Designing a nanobody against an integron gene cassette protein

The surface this nanobody covers, on a bacterial integron gene cassette protein, consists of a proline-containing loop with two adjacent aspartates and a helix that mixes glutamates with hydrophobic residues. A short strand lies alongside.

Target sequence: MFQLNVSDLLASYPGDSRELAFEGEVIPGYYPDITFTSPLDFTVKLIALDDGVEVVFESLQTEVQYEGNTHTISLSNVPRTFKELYDPIAPDDIKFIEKGNIDMKEILYEEILMAIL

Starting nanobody: QVQLQESGGGLVQAGGSLRLSCAASGNTFNIYYMGWYRQAPGKERELVASIFLNIYTKYADSVKGRFTISRDNAKNTVYLQMNSLKPEDTAVYYCAALARIYDSDGSTTVKNTLYWGQGTQVTVSS

The predicted pose of the binder on its target:
Amino acid sequence: MFQLNVSDLLASYPGDSRELAFEGEVIPGYYPDITFTSPLDFTVKLIALDDGVEVVFESLQTEVQYEGNTHTISLSNVPRTFKELYDPIAPDDIKFIEKGNIDMKEILYEEILMAIL
Amino acid sequence: QVQLQESGGGLVQAGGSLRLSCAASGNTFNIYYMGWYRQAPGKERELVASIFLNIYTKYADSVKGRFTISRDNAKNTVYLQMNSLKPEDTAVYYCAALARIYDSDGSTTVKNTLYWGQGTQVTVSS
Repeated sequence: MFQLNVSDLLASYPGDSRELAFEGEVIPGYYPDITFTSPLDFTVKLIALDDGVEVVFESLQTEVQYEGNTHTISLSNVPRTFKELYDPIAPDDIKFIEKGNIDMKEILYEEILMAIL
Repeated sequence: QVQLQESGGGLVQAGGSLRLSCAASGNTFNIYYMGWYRQAPGKERELVASIFLNIYTKYADSVKGRFTISRDNAKNTVYLQMNSLKPEDTAVYYCAALARIYDSDGSTTVKNTLYWGQGTQVTVSS
């Protein structure tokens, strides 16, 4: 599970950041139409905002099969937003922090899908 | 800049149908979210239906089973098929889109602006 506690970062000043690297990761099937054919490698920078956390995928590397085709995924500098306060009319790409935690699994799959489609 | 143009609104009797269209123009590269929102007089704007990554649809509970969001084979146009209309569906309907825009230096993906159309009136008479 790709959950991270960001409570410390939320208590810091906006612009404060930390960096994490993940190598050889295997994601359980989240979207049934995507099959990973290589492990997932990614580096993420977490940046404090006034009202949440920005998650920047500085690099993301994998290979997937989708609808019978193999796709090499190589993304850089892709920002995603997690807000502290729930907003029912926010677009679906805005996610929400729950009990000081963010879950990166959904946004990873979304970015892979966006890169294929 | 992305421009959104709604069409297909109007007056219809309860039980009737309307099909709203929203065409996106301008710098429409990388539009990955399109949605329909509505605002009735004296009420807050609410999400009606959205399509994310051209795959994932979401509907307000009040319209499930009656409304269908879709995208035709042409990119950057979204539709809302509204069936079994009720007077409670009377509102101004707004199209919204989210697209990725890069910084002018080209080295950084910039967090995108949610673009709004000007709205189209739907009035359902009893």

All structures and outcomes here are computed, with a model's interface score standing in for measured binding. Each step modifies the template, the best design so far. Replaced residues belong to the nanobody and their contact partners to the target. Numbering is sequential along each chain, not by an antibody scheme.

In CDR3, Leu98 rests on Pro91 and Asp93, while Arg100 pairs with Glu111, touches Met114 and lies near the like-charged Arg80. What does Leu98→Tyr + Arg100→Ser do?

Result: The variant is far inferior by the score and has no reliable pose. Added bulk or the missing salt bridge could be responsible.

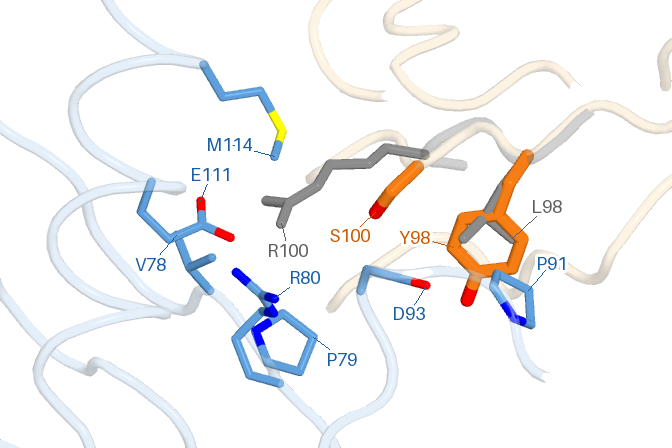
Leu98→Tyr + Arg100→Ser, overlaid on the earlier pose near target Pro91, Asp93 and Glu111, with old side chains gray, new ones orange and target residues blue. Only one of the repeated predictions is pictured each time, with dashes for its possible hydrogen bonds; some don't hold up in repeat predictions, and the text doesn't count them.

Phe52, in CDR2, lies against Asp92, Asp93 and Glu110. How does Phe52→Trp fare?

Result: It scores as far inferior, and its placement is uncertain. The double ring may be too large here.

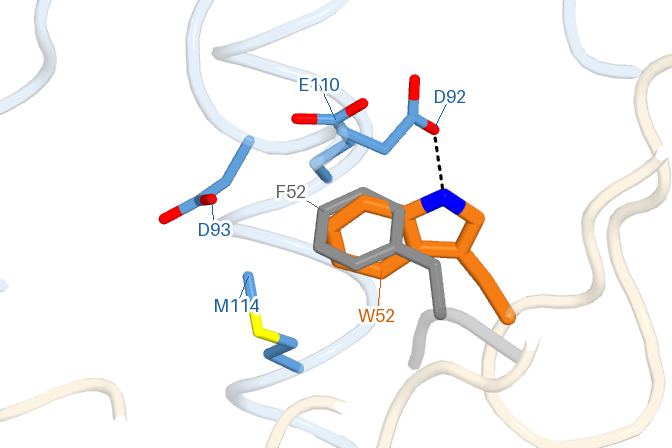
Phe52→Trp with target Asp92, Asp93, Glu110 and Met114.

Arg100 reaches Glu111 and Met114, whereas Leu114 of CDR3 only grazes Pro91. What follows from Arg100→Thr + Leu114→Val?

Result: The pair is inferior, with no dependable pose. Both variants lacking Arg100 have lost ground, suggesting that its salt bridge matters, though neither isolates it.

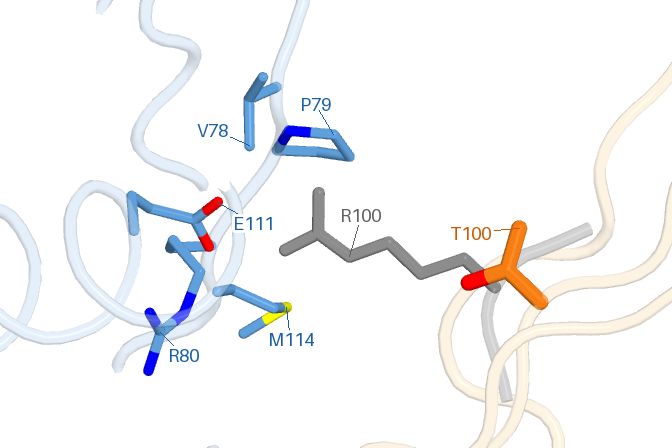
Arg100→Thr, overlaid on the earlier pose near target Arg80, Glu111 and Met114.

Lys58 of CDR2 forms a salt bridge with Asp92. Does Lys58→Arg make a difference?

Result: Superior by the score, it becomes the template. Arginine keeps the bridge and hydrogen-bonds to the backbone of Pro88 and Ala90, probably because its broad guanidinium group can serve several acceptors at once. Nanobody Thr108 gains contact with target Val78, while framework Tyr37 stops packing against target Ile89.

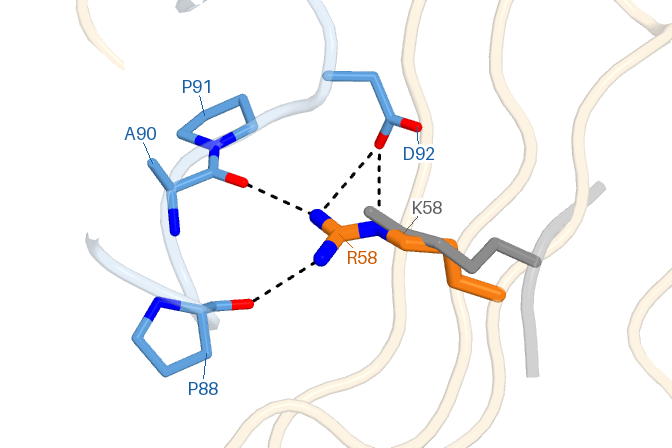
Lys58→Arg with target Pro88, Ala90 and Asp92.

Tyr33 of CDR1 sits on Pro91, and Tyr56 of CDR2 brushes Asp92. What about Tyr33→Met + Tyr56→Phe?

Result: By the score, this is far inferior. Met33 contacts Asp92 instead of Pro91, and Phe56 meets Tyr31 and Leu113. Nanobody Ser50 gains a hydrogen bond to Asp92, but Arg58 loses its bond to Pro88 and Thr108 leaves Val78. Removing a ring from the proline is one plausible cost.

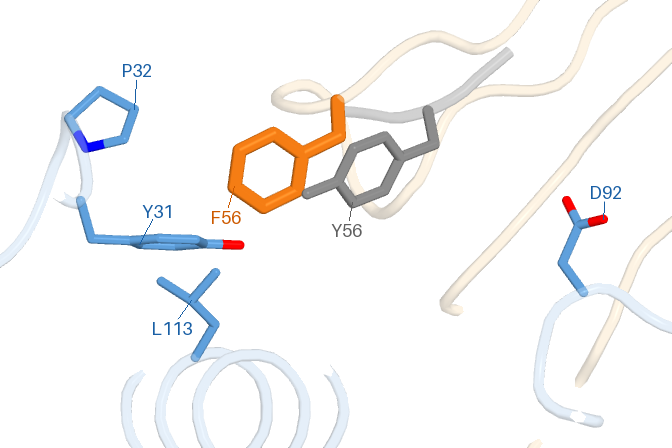
Tyr56→Phe with target Tyr31, Asp92 and Leu113.

Leu98 now touches Pro91, and Asp103 of CDR3 has no lasting partner. Where does Leu98→Arg + Asp103→Ser lead?

Result: This design is superior, and both replacements carry forward. Arg98 still leans on Pro91 and adds a salt bridge to Asp93, so its long stem and charged tip both appear useful. Ser103 finds no steady partner, although shedding a negative charge may help near an acidic surface. Nanobody Asn112 now bonds to the backbone of target Pro79, while Thr108 again leaves Val78.

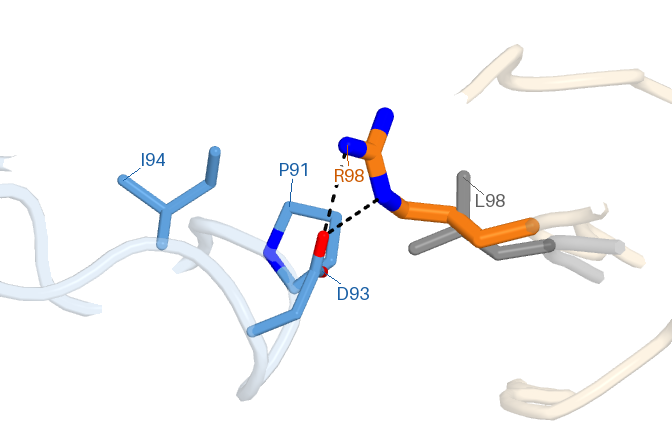
Leu98→Arg with target Pro91, Asp93 and Ile94.

Further along CDR3, Thr113 makes no steady contact and Leu114 skims Pro91. What comes of Thr113→Ile + Leu114→Gln?

Result: The score rates it superior, making it the new template. The replaced positions gain no contacts, so the benefit has no direct explanation. Elsewhere, nanobody Tyr56 hydrogen-bonds to target Tyr109 and nanobody Val110 meets target Asn77, perhaps through a shift in the loops.

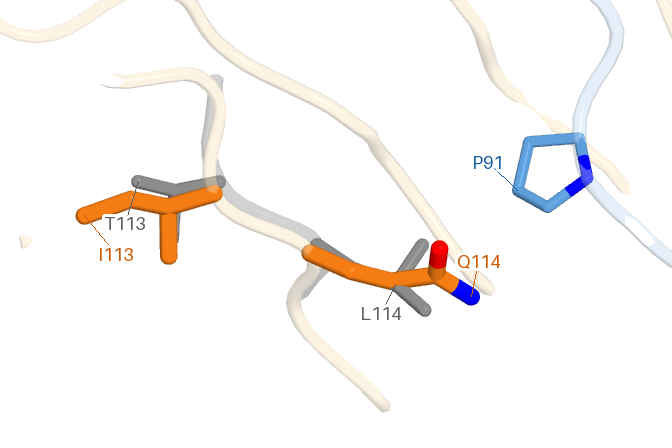
Thr113→Ile + Leu114→Gln with target Pro91.

Tyr33 covers Pro91, and Phe52 spans Asp92, Asp93 and Glu110. How is Tyr33→Phe + Phe52→Ser judged?

Result: Far inferior is the verdict, with no trustworthy pose. Serine would leave much of the ring's space empty, though the pair alone cannot show which replacement is responsible.

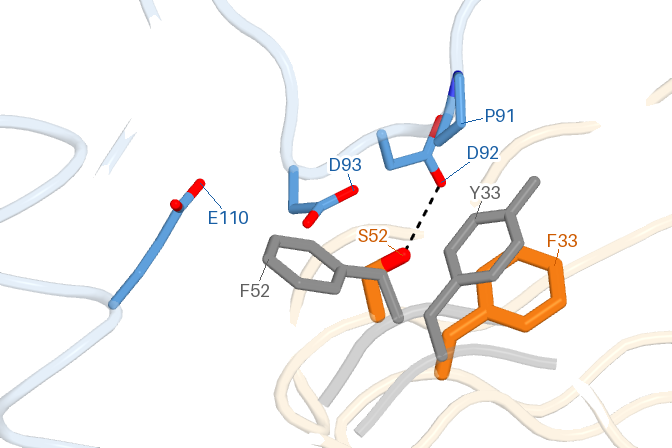
Tyr33→Phe + Phe52→Ser with target Pro91, Asp92, Asp93 and Glu110.

Phe52 has those three acidic neighbours, while Val110 of CDR3 rests on Asn77 and Pro79. What is the effect of Phe52→Leu + Val110→Ile?

Result: The variant comes out far inferior. Leu52 reaches only Asp92, Ile110 hardly meets Pro79, and nanobody Tyr56 loses its bond to Tyr109. Both side chains remain hydrophobic, so shape seems to matter.

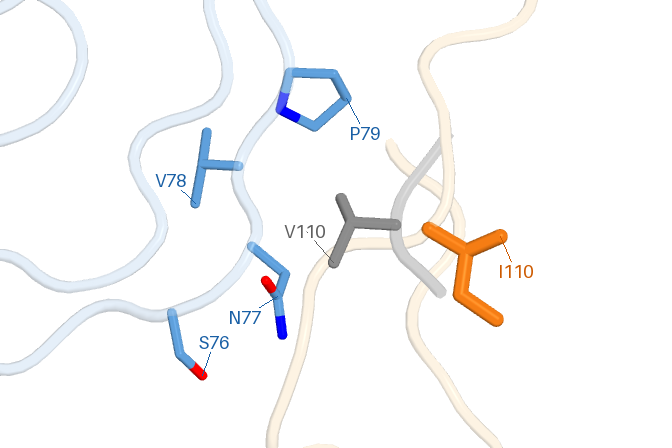
Val110→Ile with target Asn77, Val78 and Pro79.

Tyr33 lies on Pro91, and Tyr56 hydrogen-bonds to Tyr109. What happens with Tyr33→Arg + Tyr56→Phe?

Result: It is far inferior by the score and cannot be placed with confidence. Phe56 lacks the bonding hydroxyl and Arg33 the aromatic ring. As with the earlier pair at these positions, their effects cannot be separated.

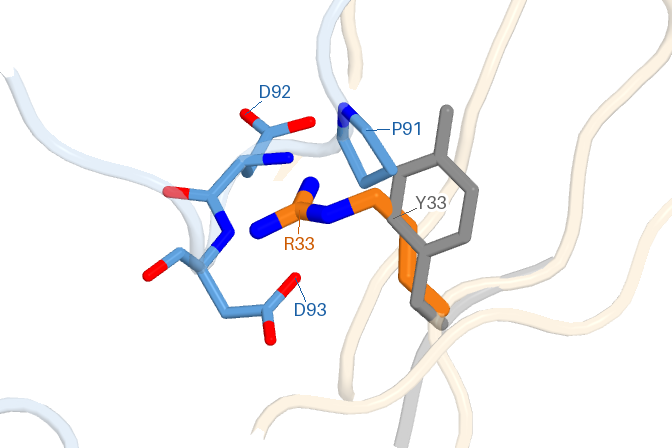
Tyr33→Arg, overlaid on the earlier pose near target Pro91, Asp92 and Asp93.

Arg98 contacts Pro91 and pairs with Asp93. How does Arg98→Phe compare?

Result: Phenylalanine proves far inferior. It keeps Pro91 but loses Asp93, and three hydrogen bonds disappear, from nanobody Tyr37, Tyr56 and Asn112 to target Ile89, Tyr109 and Pro79 respectively. The salt bridge may steady the wider interface.

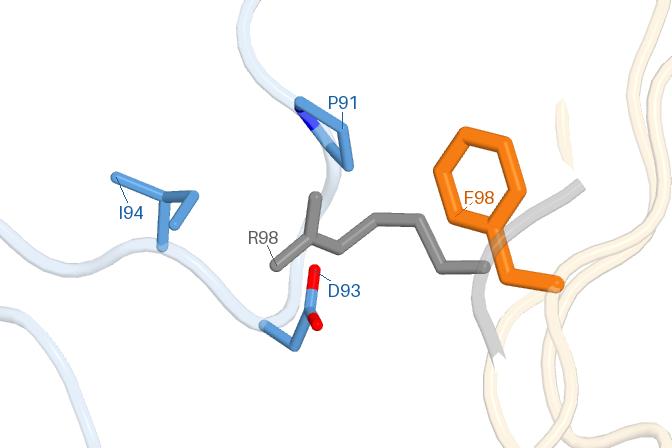
Arg98→Phe with target Pro91, Asp93 and Ile94.

Consider again Tyr33 on Pro91 and Phe52 against Asp92, Asp93 and Glu110. What does Tyr33→Phe + Phe52→Leu give?

Result: The score places it far below the template, and no convincing pose emerges. Leucine recurs in both of these inferior Phe52→Leu pairs, hinting that a branched chain cannot stand in for the flat ring.

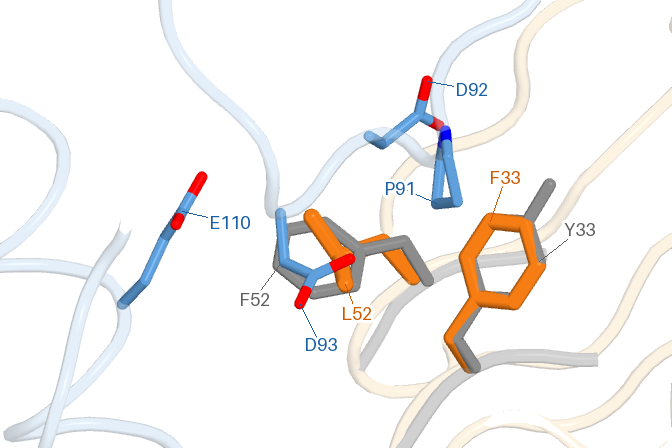
Tyr33→Phe + Phe52→Leu with target Pro91, Asp92, Asp93 and Glu110.

With Phe52 still touching Asp92, Asp93 and Glu110, what should we expect of Phe52→Glu?

Result: Glutamate is far inferior, leaving the pose unresolved. It removes the ring and puts a negative charge among three carboxylates, which probably repel it.

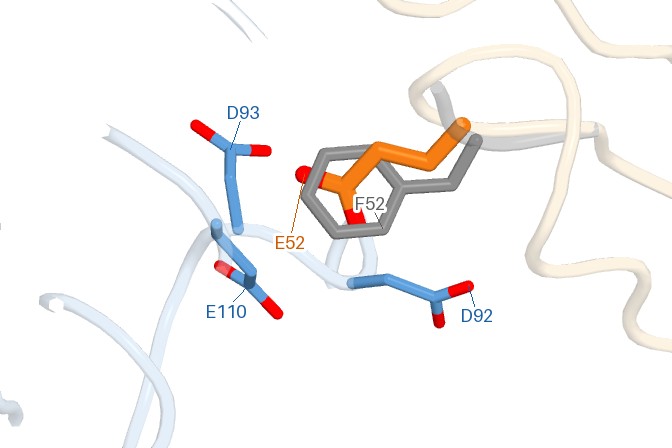
Phe52→Glu with target Asp92, Asp93 and Glu110.

Tyr33 presses against Pro91. What does Tyr33→Phe do by itself?

Result: The two designs are about level by the score, and the template keeps tyrosine. Phe33 holds the same contact, so the hydroxyl appears dispensable. This points to position 52 as the likely source of the losses in both pairs containing Tyr33→Phe.

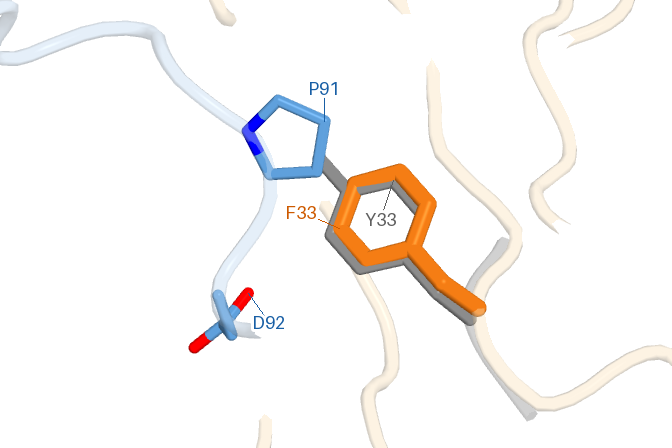
Tyr33→Phe with target Pro91 and Asp92.

Arg98 bridges to Asp93 while lying on Pro91. What if Arg98→Leu restores the starting residue?

Result: The reversion is far inferior. Leu98 touches only Pro91. Nanobody Phe52 picks up target Met114, but Tyr37 and Tyr56 lose their hydrogen bonds and Val110 leaves Asn77. Since Ser103 remains, this isolates the value of Arg98 in this template, most likely its charge.

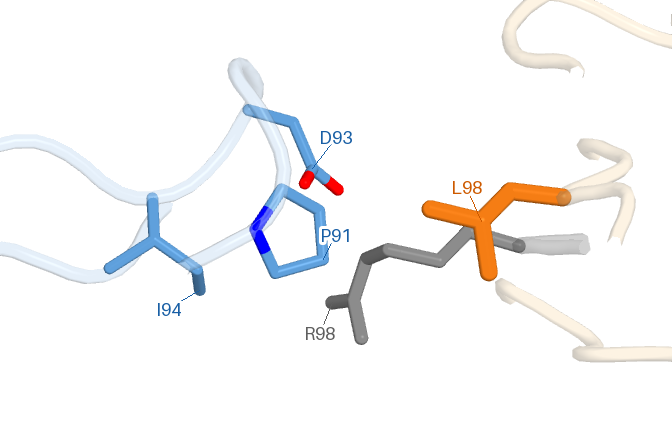
Arg98→Leu with target Pro91, Asp93 and Ile94.

In this template Arg58 bonds to the backbone of Ala90, and Arg98 engages Pro91 and Asp93. How does Arg58→Lys + Arg98→Leu turn out?

Result: Together they score as far inferior. Lys58 pairs with Asp92, Leu98 keeps only Pro91, and nanobody Tyr56 packs against Tyr109. Nanobody Tyr33 leaves Pro91, Tyr37 loses its bond to Ile89, and Val110 leaves Asn77. Arg98→Leu alone already causes a large drop, so lysine's share is unclear.

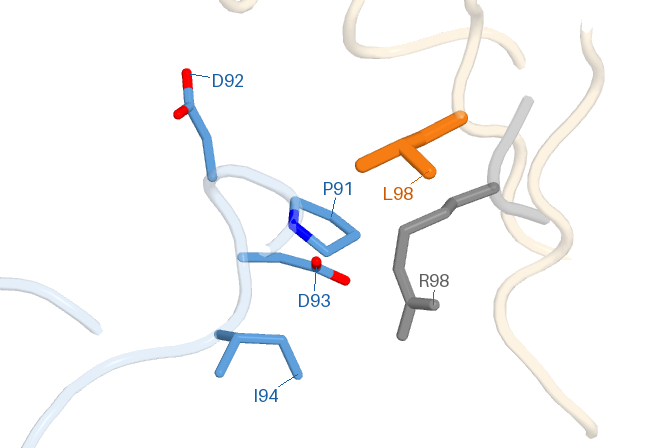
Arg98→Leu with target Pro91, Asp92, Asp93 and Ile94.

Phe52 meets Asp92, Asp93 and Glu110, and Arg58 holds the Ala90 backbone. What does Phe52→His + Arg58→Ser bring?

Result: This variant is inferior by the score. His52 retains both aspartates but misses Glu110, and Ser58 has no steady partner. The drop is milder than with other replacements of Phe52, perhaps because histidine preserves a single flat ring.

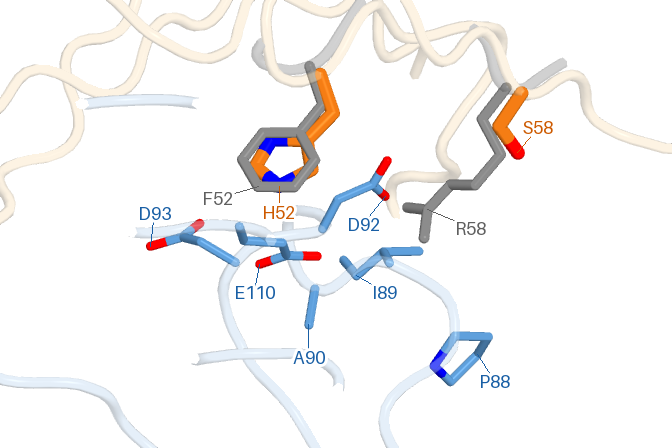
Phe52→His + Arg58→Ser with target Ala90, Asp92, Asp93 and Glu110.

The best design overall carries Lys58→Arg + Leu98→Arg + Asp103→Ser + Thr113→Ile + Leu114→Gln. It is far superior to the start by the score, and its interface is predicted with confidence.

Final nanobody: QVQLQESGGGLVQAGGSLRLSCAASGNTFNIYYMGWYRQAPGKERELVASIFLNIYTRYADSVKGRFTISRDNAKNTVYLQMNSLKPEDTAVYYCAARARIYSSDGSTTVKNIQYWGQGTQVTVSS

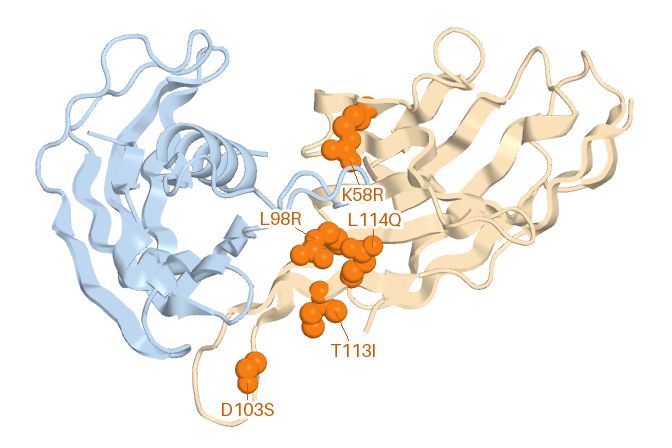
The final complex, with the target pale blue, the nanobody pale orange and side chains that differ from the start as orange spheres.

What, then, does this target want? Around its loop from Pro88 to Asp93, the predictions favor two nanobody arginines: one at 98 to lie on Pro91 and pair with Asp93, and one at 58 to reach the backbone. They favor phenylalanine at 52, between loop and helix, and accept either tyrosine or phenylalanine at 33, over Pro91.

Other modelled contacts look worth keeping, though none was tested alone. At the target's helix, nanobody Arg100 pairs with Glu111, Tyr56 bonds to Tyr109, and Leu53 covers Leu113 and Met114. At the loop, nanobody Tyr32 and Ser50 bond to the aspartates, while Tyr37 and Leu47 cover Ile89. Nanobody Val110 and Asn112 hold the strand around target Pro79. Ser103, Ile113 and Gln114 arrived in favored pairs, but their individual roles are unresolved.

The predictions argue against a hydrophobic residue in place of Arg98 and against a larger, smaller or acidic side chain at 52. More tentatively, they discourage shortening Arg100 or giving up the ring at 33.